# Designing a minibinder for NusG

The target is NusG, a bacterial transcription termination and antitermination protein.

Target sequence: MNPTNPINPTDSIDPIDSIDPANPSNPINTLWYVIHTKPNDEDRVRTNLQNQEIETFLPLLETYQYSNGKMVPKIKPLFPNYLFARLDLEVDYYKVKWTRGVNRILGSGNEAVPISGKVIQAIKERSGKDNLIKLEDELKEGDVVQVNSGPFKSLRGVFQKMMSSKGRVRILLSLIGVDVPVQISKWQIKKVA

The starting design is a helical minibinder of 63 residues: MSEEKKEEIIKKLKELVEKAGSQEELVENFFIFLAEEANKDVDDEEIQEIIDLFMEVMEEEQQ

The predicted pose of the binder on its target:
Amino acid sequence: MNPTNPINPTDSIDPIDSIDPANPSNPINTLWYVIHTKPNDEDRVRTNLQNQEIETFLPLLETYQYSNGKMVPKIKPLFPNYLFARLDLEVDYYKVKWTRGVNRILGSGNEAVPISGKVIQAIKERSGKDNLIKLEDELKEGDVVQVNSGPFKSLRGVFQKMMSSKGRVRILLSLIGVDVPVQISKWQIKKVA
Amino acid sequence: MSEEKKEEIIKKLKELVEKAGSQEELVENFFIFLAEEANKDVDDEEIQEIIDLFMEVMEEEQQ
Repeated sequence: MNPTNPINPTDSIDPIDSIDPANPSNPINTLWYVIHTKPNDEDRVRTNLQNQEIETFLPLLETYQYSNGKMVPKIKPLFPNYLFARLDLEVDYYKVKWTRGVNRILGSGNEAVPISGKVIQAIKERSGKDNLIKLEDELKEGDVVQVNSGPFKSLRGVFQKMMSSKGRVRILLSLIGVDVPVQISKWQIKKVA
Repeated sequence: MSEEKKEEIIKKLKELVEKAGSQEELVENFFIFLAEEANKDVDDEEIQEIIDLFMEVMEEEQQ
């Protein structure tokens, strides 16, 4: 004899094809969650969840790695072993949790914690339509750059070279009529022209 | 976001790095931190800046 879970009739919620007015493409009962995957299974999980009609977002990062004296482009997940999925926990929890390649849905204790759609939107704006954050990186010696953060914010300089595969660059800032070499993160500058 | 608030966020992010025993723990702590910040009437530009700052902190800690 199967046990039954009585549902309080006043708490019964019918499935409704509702659209959030602030984000009309999203069903109102769904929220974004972070999915922790097994190592190197991000693409598999993305595909498996999409095949189950669950919307996913796997942001990627284009970086460079030194190999045999050359900078070689490499694409990897922005957050290794994690991706985002938009789901209704009441309906989708076990379907997602038991998807091949999924370890768990990120949460505090035993409860999954949703992440704001503002976070998803911010990453998507950085990623563009191909879900890939590029190092904007055909920086060439002589390119004019502007510093976007840190103590030199809003100053312009001239790019000299990459200092490391981890994104350190050297730029020349013109201060008081003297060019001063400064090492800074490439994430703190952008090409102007 | 003001430079004073940006410095406060950087300090909190570095605390997350110091407290984390693994990269997995660091990333999960960061997502919890973002969830808390997004609930504080923070606009999309501030969220983008927090993400950018986290990426900078991650690159510095990997050197």

The site on NusG spans strand residues Val34, His36, Tyr82, Phe84 and Arg104, loop residues including Leu78, Phe79, Leu106 and Val113 to Ser116, and a helical stretch from Lys118 to Arg126. The binder meets it with its second and third helices.

Every verdict on binding comes from a predicted interface: structures and outcomes alike are computed, not measured. Each mutant alters the working design, the best binder so far, and is compared with it.

## 1. Tyrosine in place of Phe31

Does tyrosine in place of Phe31 improve predicted binding? No, it is a regression. Phe31, on the binder's second helix, nestles among the target's Val34, Phe79, Phe84, Leu106 and Ile115. The mutant has no reliable pose to inspect, but this greasy pocket probably offers the added hydroxyl neither room nor a partner.

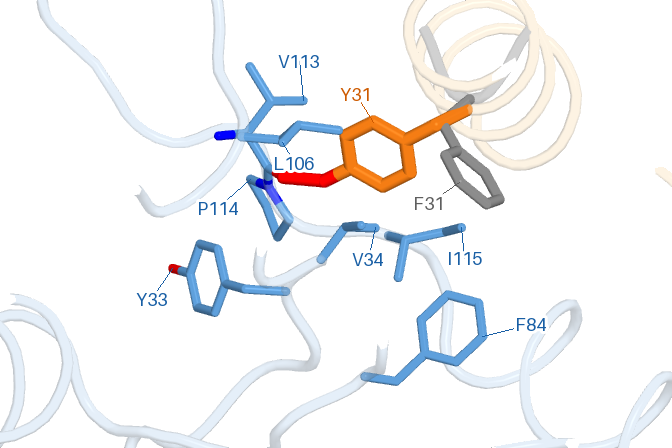
Tyrosine in place of Phe31 near the target's Val34, Phe84, Leu106 and Ile115, with the old side chain gray, the new one orange and target residues blue. The close-ups each come from a single predicted structure, whose polar contacts are dashed; a bond that most other predictions lack is treated as absent in the text.

## 2. Arginine in place of Glu28, valine in place of Ile51

With arginine in place of Glu28 and valine in place of Ile51, is the binder expected to bind more or less avidly? Less avidly, it seems. Glu28, on the second helix, forms a salt bridge with the target's Arg104, hydrogen-bonds to Tyr82 and rests against Leu106. Ile51, on the third, touches the target's Ile123. The mutant cannot be placed with confidence. Charge reversal and a shorter hydrophobic side chain could each be responsible.

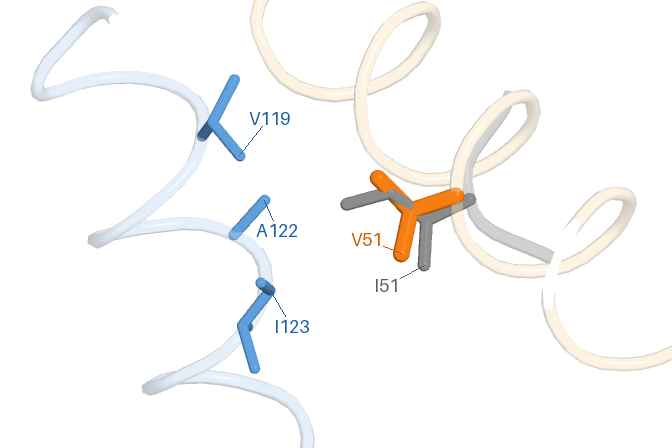
Valine in place of Ile51, overlaid on the earlier pose near the target's Val119, Ala122 and Ile123.

## 3. Lysine in place of Glu28, glutamate in place of Asp44

Are lysine in place of Glu28 and glutamate in place of Asp44 together positive, negative or null for predicted affinity? Negative, most likely. Lysine would bring a positive charge toward the target's Arg104, while glutamate keeps the negative charge that Asp44, on the third helix, holds near the target's Glu125. The reversal is the likelier cause, but the pose is uncertain and neither mutation is isolated here.

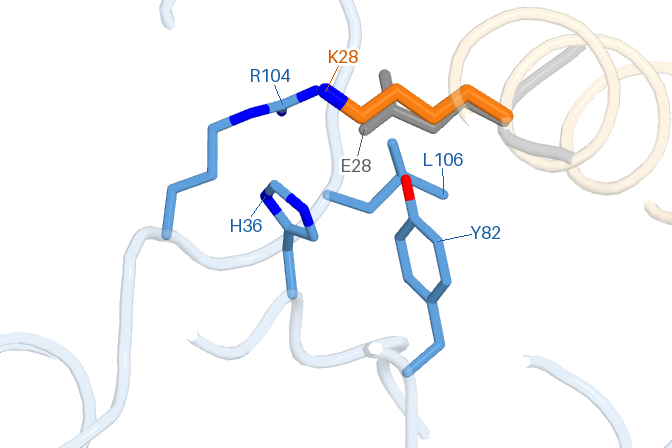
Lysine in place of Glu28, overlaid on the earlier pose near the target's Tyr82, Arg104 and Leu106.

## 4. Histidine in place of Gln23, proline in place of Glu24

Is histidine in place of Gln23, with proline in place of Glu24, neutral for modelled binding? No, it is detrimental. Both sit early in the second helix, where Gln23 only grazes the target's Pro80 and Glu24 makes a backbone hydrogen bond to Tyr82. Proline restricts the backbone and might upset that bond, though no dependable pose emerges and histidine may share the blame.

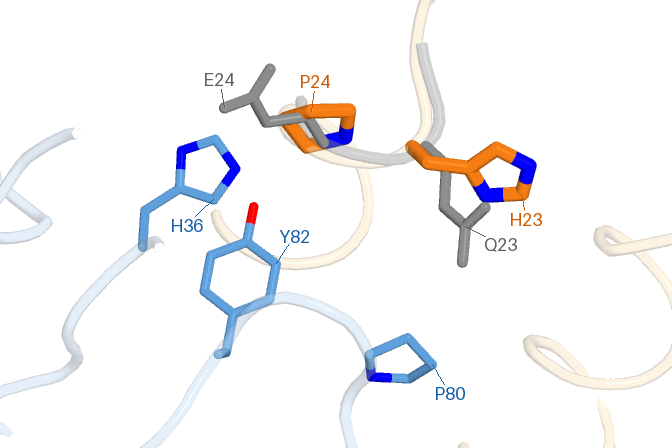
Histidine in place of Gln23 and proline in place of Glu24, near the target's His36, Pro80 and Tyr82.

## 5. Tyrosine in place of Glu28

Does tyrosine in place of Glu28 represent an improvement in predicted binding? No, a regression. The binder's placement becomes uncertain. A neutral ring cannot replace the salt bridge to the target's Arg104, which suggests that bulk near Leu106 is a poor substitute for charge.

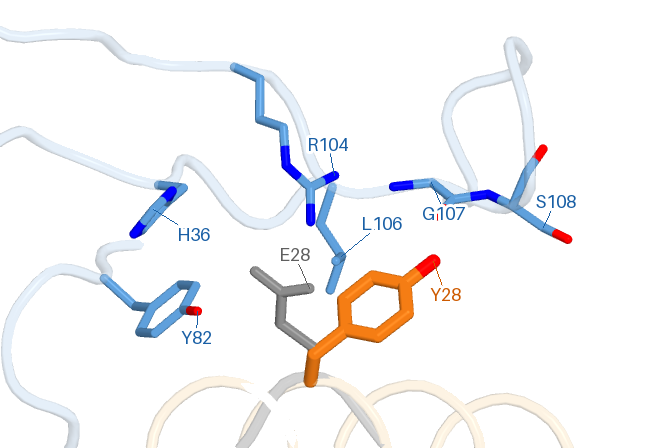
Tyrosine in place of Glu28, overlaid on the earlier pose near the target's Tyr82, Arg104 and Leu106.

## 6. Arginine in place of Lys6

With arginine in place of Lys6, is modelled binding more or less avid? More avid, it seems. Neither side chain at this first-helix position keeps steady contact with the target. Elsewhere, the binder's Glu24 gains a salt bridge to Arg104 and its Phe31 loses touch with Ile115, but the contacts do not explain how arginine helps. The mutant becomes the working design.

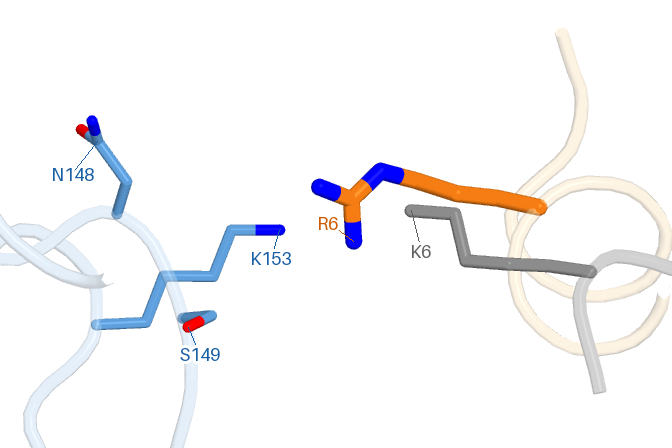
Arginine in place of Lys6, with the target's Asn148, Ser149 and Lys153.

## 7. Phenylalanine in place of Ile32

How does phenylalanine in place of Ile32 rate for predicted affinity: positive, negative or null? Positive, most likely. In the working design, this second-helix isoleucine has no steady partner, whereas the ring reaches the target's Gly107 and Val113. Glycine leaves room for a large neighbor, and the added packing plausibly outweighs a lost hydrogen bond from the binder's Glu24 to His36. Phe32 is carried forward.

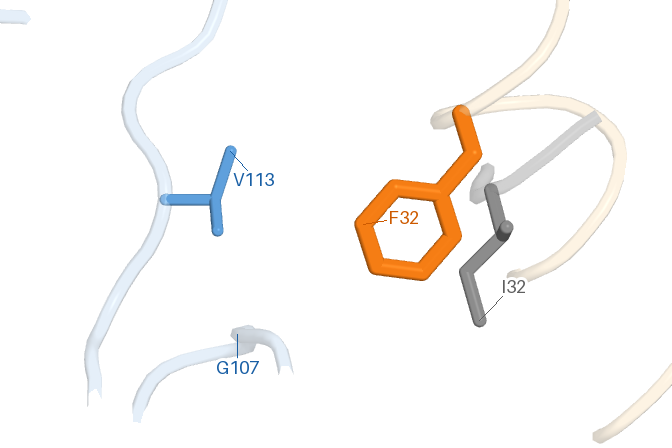
Phenylalanine in place of Ile32 beside the target's Gly107 and Val113.

## 8. Threonine in place of Val27, phenylalanine in place of Glu28

Is threonine in place of Val27, with phenylalanine in place of Glu28, a neutral change for predicted binding? No, it is highly detrimental. Val27, on the second helix, lies against the target's Phe79 and Tyr82. Threonine would put a hydroxyl into that nonpolar contact, while phenylalanine removes the acid facing Arg104. No trustworthy pose remains, and either mutation could contribute.

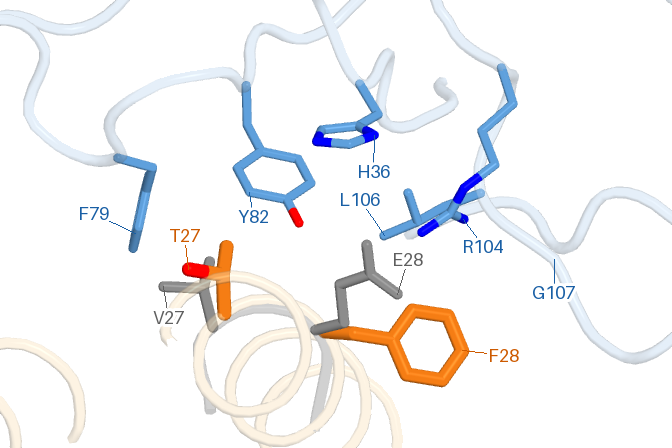
Threonine in place of Val27 and phenylalanine in place of Glu28, overlaid on the earlier pose near the target's Phe79, Tyr82 and Arg104.

## 9. Phenylalanine in place of Glu28

Does phenylalanine in place of Glu28, on its own, improve computed binding? No, it is a large regression. The pose is again unreliable, presumably because the ring can supply neither the hydrogen bond to the target's Tyr82 nor the salt bridge to Arg104. This mutation suffices for a large loss, so the effect of threonine at 27 remains unknown.

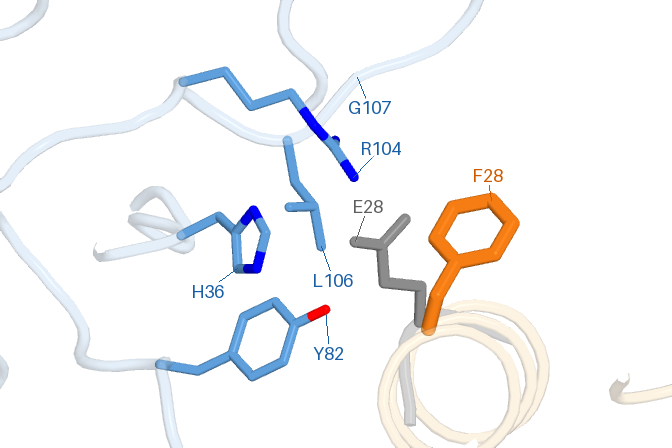
Phenylalanine in place of Glu28, overlaid on the earlier pose near the target's Tyr82, Arg104 and Leu106.

## 10. Leucine in place of Phe30

With leucine in place of Phe30, should we expect more or less avid binding? Less avid, it seems. Phe30, on the second helix, meets the target's Phe79, and the smaller leucine makes no lasting contact. The binder shifts, gaining contacts with the target's Arg126, Leu135 and Lys76 but losing the backbone hydrogen bond from its Ala38 to Lys118. The contact between rings apparently helps to seat it.

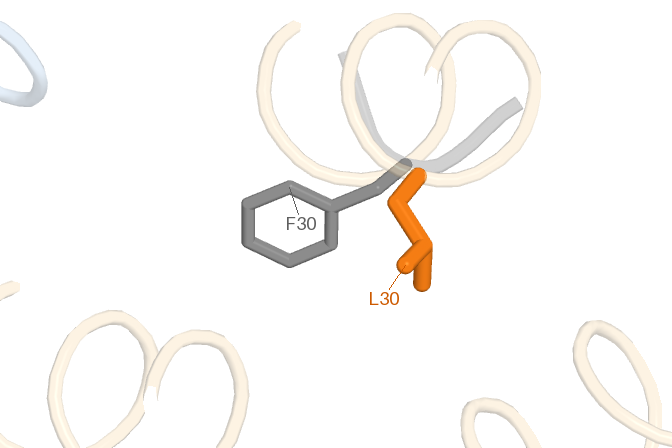
Leucine in place of Phe30, with the old binder overlaid on the new pose and no target residue close enough to draw.

## 11. Glutamate in place of Asp44

Is glutamate in place of Asp44 positive, negative or null for predicted affinity? Null, most likely. Asp44 sits near the like charge of the target's Glu125, while the longer glutamate lies against Gln121 and Ala122. Other contacts come and go, including a lost hydrogen bond from the binder's Gln48 to Glu125, and the changes may cancel. The working design keeps Asp44.

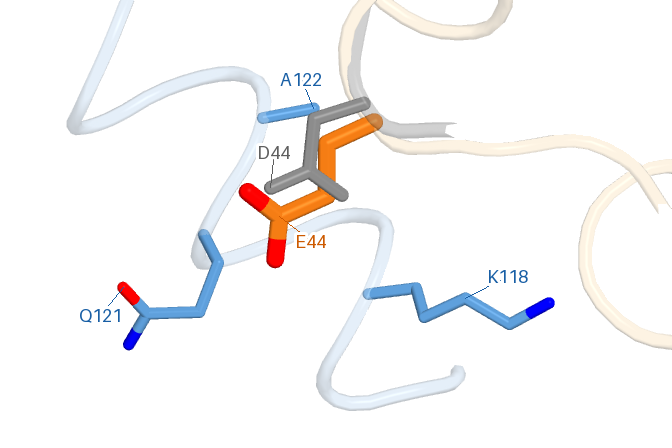
Glutamate in place of Asp44 near the target's Lys118, Gln121 and Ala122, with the old binder overlaid on the new pose.

## 12. Histidine in place of Leu34

Is histidine in place of Leu34 neutral as far as modelled binding goes? No, it is strongly detrimental. Both side chains reach from the second helix to the target's Val119, but a polar ring is probably a poor partner for valine. Despite some new contacts elsewhere, the binder loses hydrogen bonds from Ala38 and Gln48 to the target's Lys118 and Glu125, respectively.

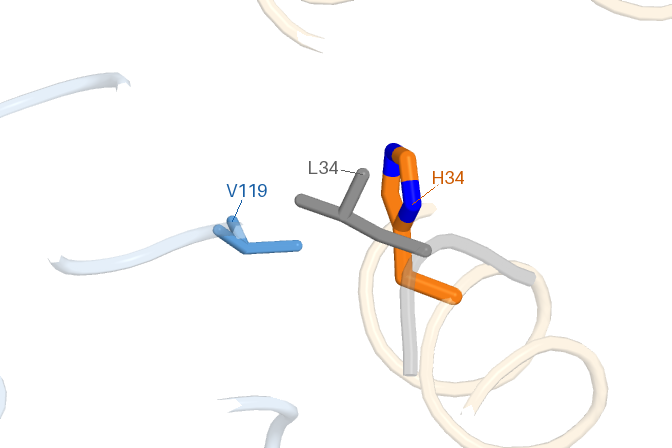
Histidine in place of Leu34 beside the target's Val119.

## 13. Serine in place of Leu34, tyrosine in place of Phe54

Does serine in place of Leu34, with tyrosine in place of Phe54, improve predicted binding? No, it is a regression. Serine still touches the target's Val119, and tyrosine, on the third helix, keeps the contact with Phe79. The backbone bond from the binder's Ala38 to Lys118 disappears again. Both mutations make nonpolar contacts more polar, a plausible cost that cannot be assigned to either alone.

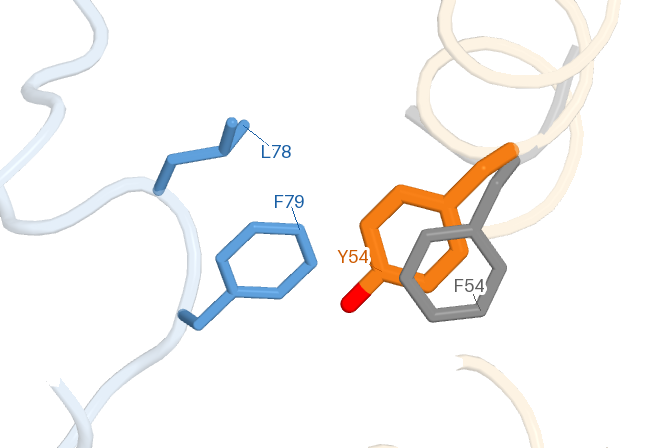
Tyrosine in place of Phe54 near the target's Leu78 and Phe79, with the old binder overlaid on the new pose.

## 14. Serine in place of Ala35

With serine in place of Ala35, does the binder bind more or less avidly in the prediction? More avidly, it seems. Ala35, on the second helix, has no steady contact, but serine touches the target's Ile115 and hydrogen-bonds to the backbone of Ser116. The pose shifts: the binder's Asn39 also bonds to Ser116, Glu24 regains His36 and Phe31 regains Ile115, while backbone bonds to Lys118 are lost. This hydroxyl probably helps because it finds a partner. Ser35 joins the working design.

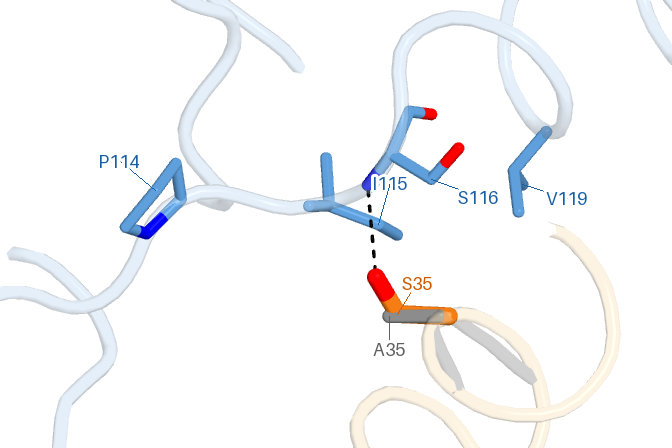
Serine in place of Ala35 near the target's Ile115 and Ser116, with the old binder overlaid on the new pose.

## 15. Asparagine in place of Glu24

How does asparagine in place of Glu24 rate for computed affinity: positive, negative or null? Negative, most likely. Glu24 now hydrogen-bonds to the target's His36 and forms a salt bridge with Arg104. The shorter, uncharged asparagine gives up both. It lies against Tyr82 and makes a backbone hydrogen bond to it, which apparently does not compensate.

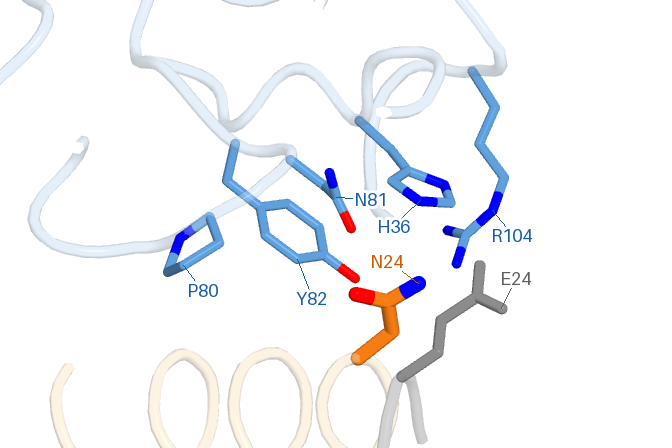
Asparagine in place of Glu24 near the target's His36, Tyr82 and Arg104.

## 16. Lysine in place of Glu28

Is lysine in place of Glu28, by itself, neutral for predicted binding? No, it is severely detrimental. The mutant has no convincing pose. The likely reason is that attraction to the target's Arg104 becomes repulsion, and the bond to Tyr82 is probably forfeited too.

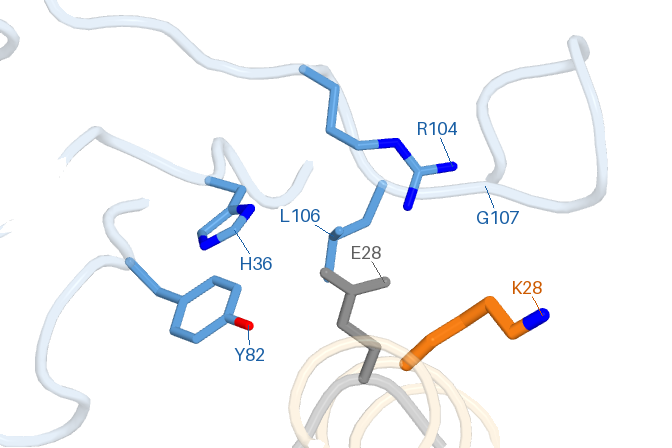
Lysine in place of Glu28 near the target's Tyr82, Arg104 and Leu106.

## 17. Aspartate in place of Glu28, phenylalanine in place of Met55

Does aspartate in place of Glu28, with phenylalanine in place of Met55, improve modelled binding? Yes, it is an improvement. Aspartate preserves the salt bridge to the target's Arg104, the hydrogen bond to Tyr82 and the contact with Leu106. On the third helix, Met55 touches the target's Leu78 and Trp187, whereas phenylalanine meets Leu78 and Phe79. The binder's Glu24 trades its hydrogen bond to His36 for a backbone bond to Tyr82. Retained charge and new aromatic packing make sense of the gain, though neither mutation can be credited alone. Both are carried forward.

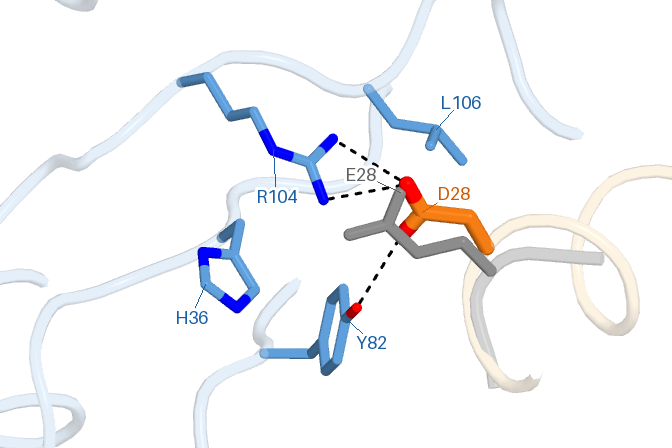
Aspartate in place of Glu28 near the target's Tyr82, Arg104 and Leu106.

## 18. Asparagine in place of Asp44

With asparagine in place of Asp44, is predicted binding more or less avid? Apparently neither; it looks unchanged. Asp44 now hydrogen-bonds to the target's Gln121 and touches Ala122, close to the negative Glu125. Asparagine removes the like charge and bonds to Glu125 instead of Gln121. The repulsion may simply cost little, and Asp44 stays.

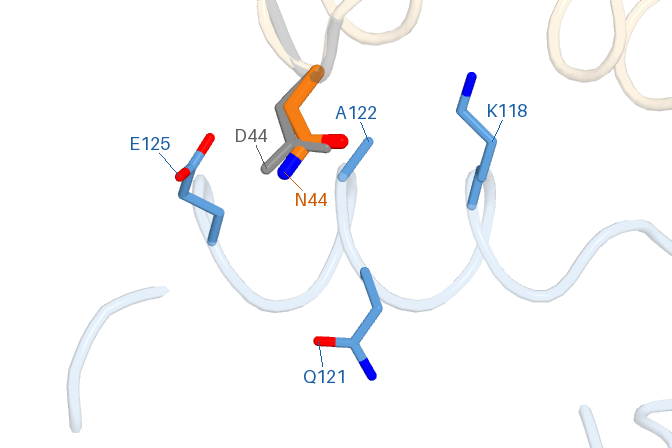
Asparagine in place of Asp44 near the target's Gln121, Ala122 and Glu125, with the old binder overlaid on the new pose.

## The best design

Mutant 17 is the best overall, carrying Arg6, Asp28, Phe32, Ser35 and Phe55. It is predicted to bind far better than the starting design, with a confidently modelled interface.

Final sequence: MSEEKREEIIKKLKELVEKAGSQEELVDNFFFFLSEEANKDVDDEEIQEIIDLFFEVMEEEQQ

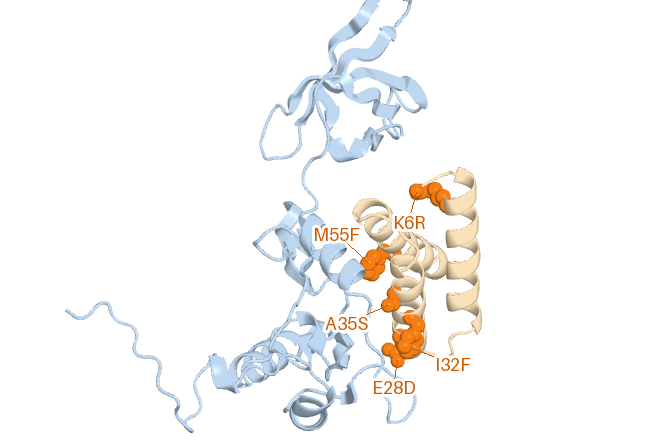
The final complex, with the target pale blue, the binder pale orange and side chains that differ from the start as orange spheres.

## What NusG wants from a binder

The predictions favor acids facing the target's Arg104: glutamate at binder position 24, and aspartate or glutamate at 28, which also bonds to Tyr82. They disfavor basic or aromatic residues at 28 and asparagine at 24.

They also favor a hydrophobic center, with binder Phe31 in the pocket around the target's Val34 and Phe84, Phe30 against Phe79, Phe32 over Gly107 and Val113, and Leu34 against Val119. Tyrosine at 31, leucine at 30 and histidine at 34 all weaken predicted binding. Binder Phe55 against Leu78 and Phe79, Val27 against Tyr82 and Ile51 against Ile123 extend this surface, though none is tested alone.

Polar groups fare best where a partner is available, as for binder Ser35 beside the backbone of the target's Ser116. Position 44 accepts aspartate, glutamate or asparagine about equally, and the predicted benefit of Arg6 remains unexplained.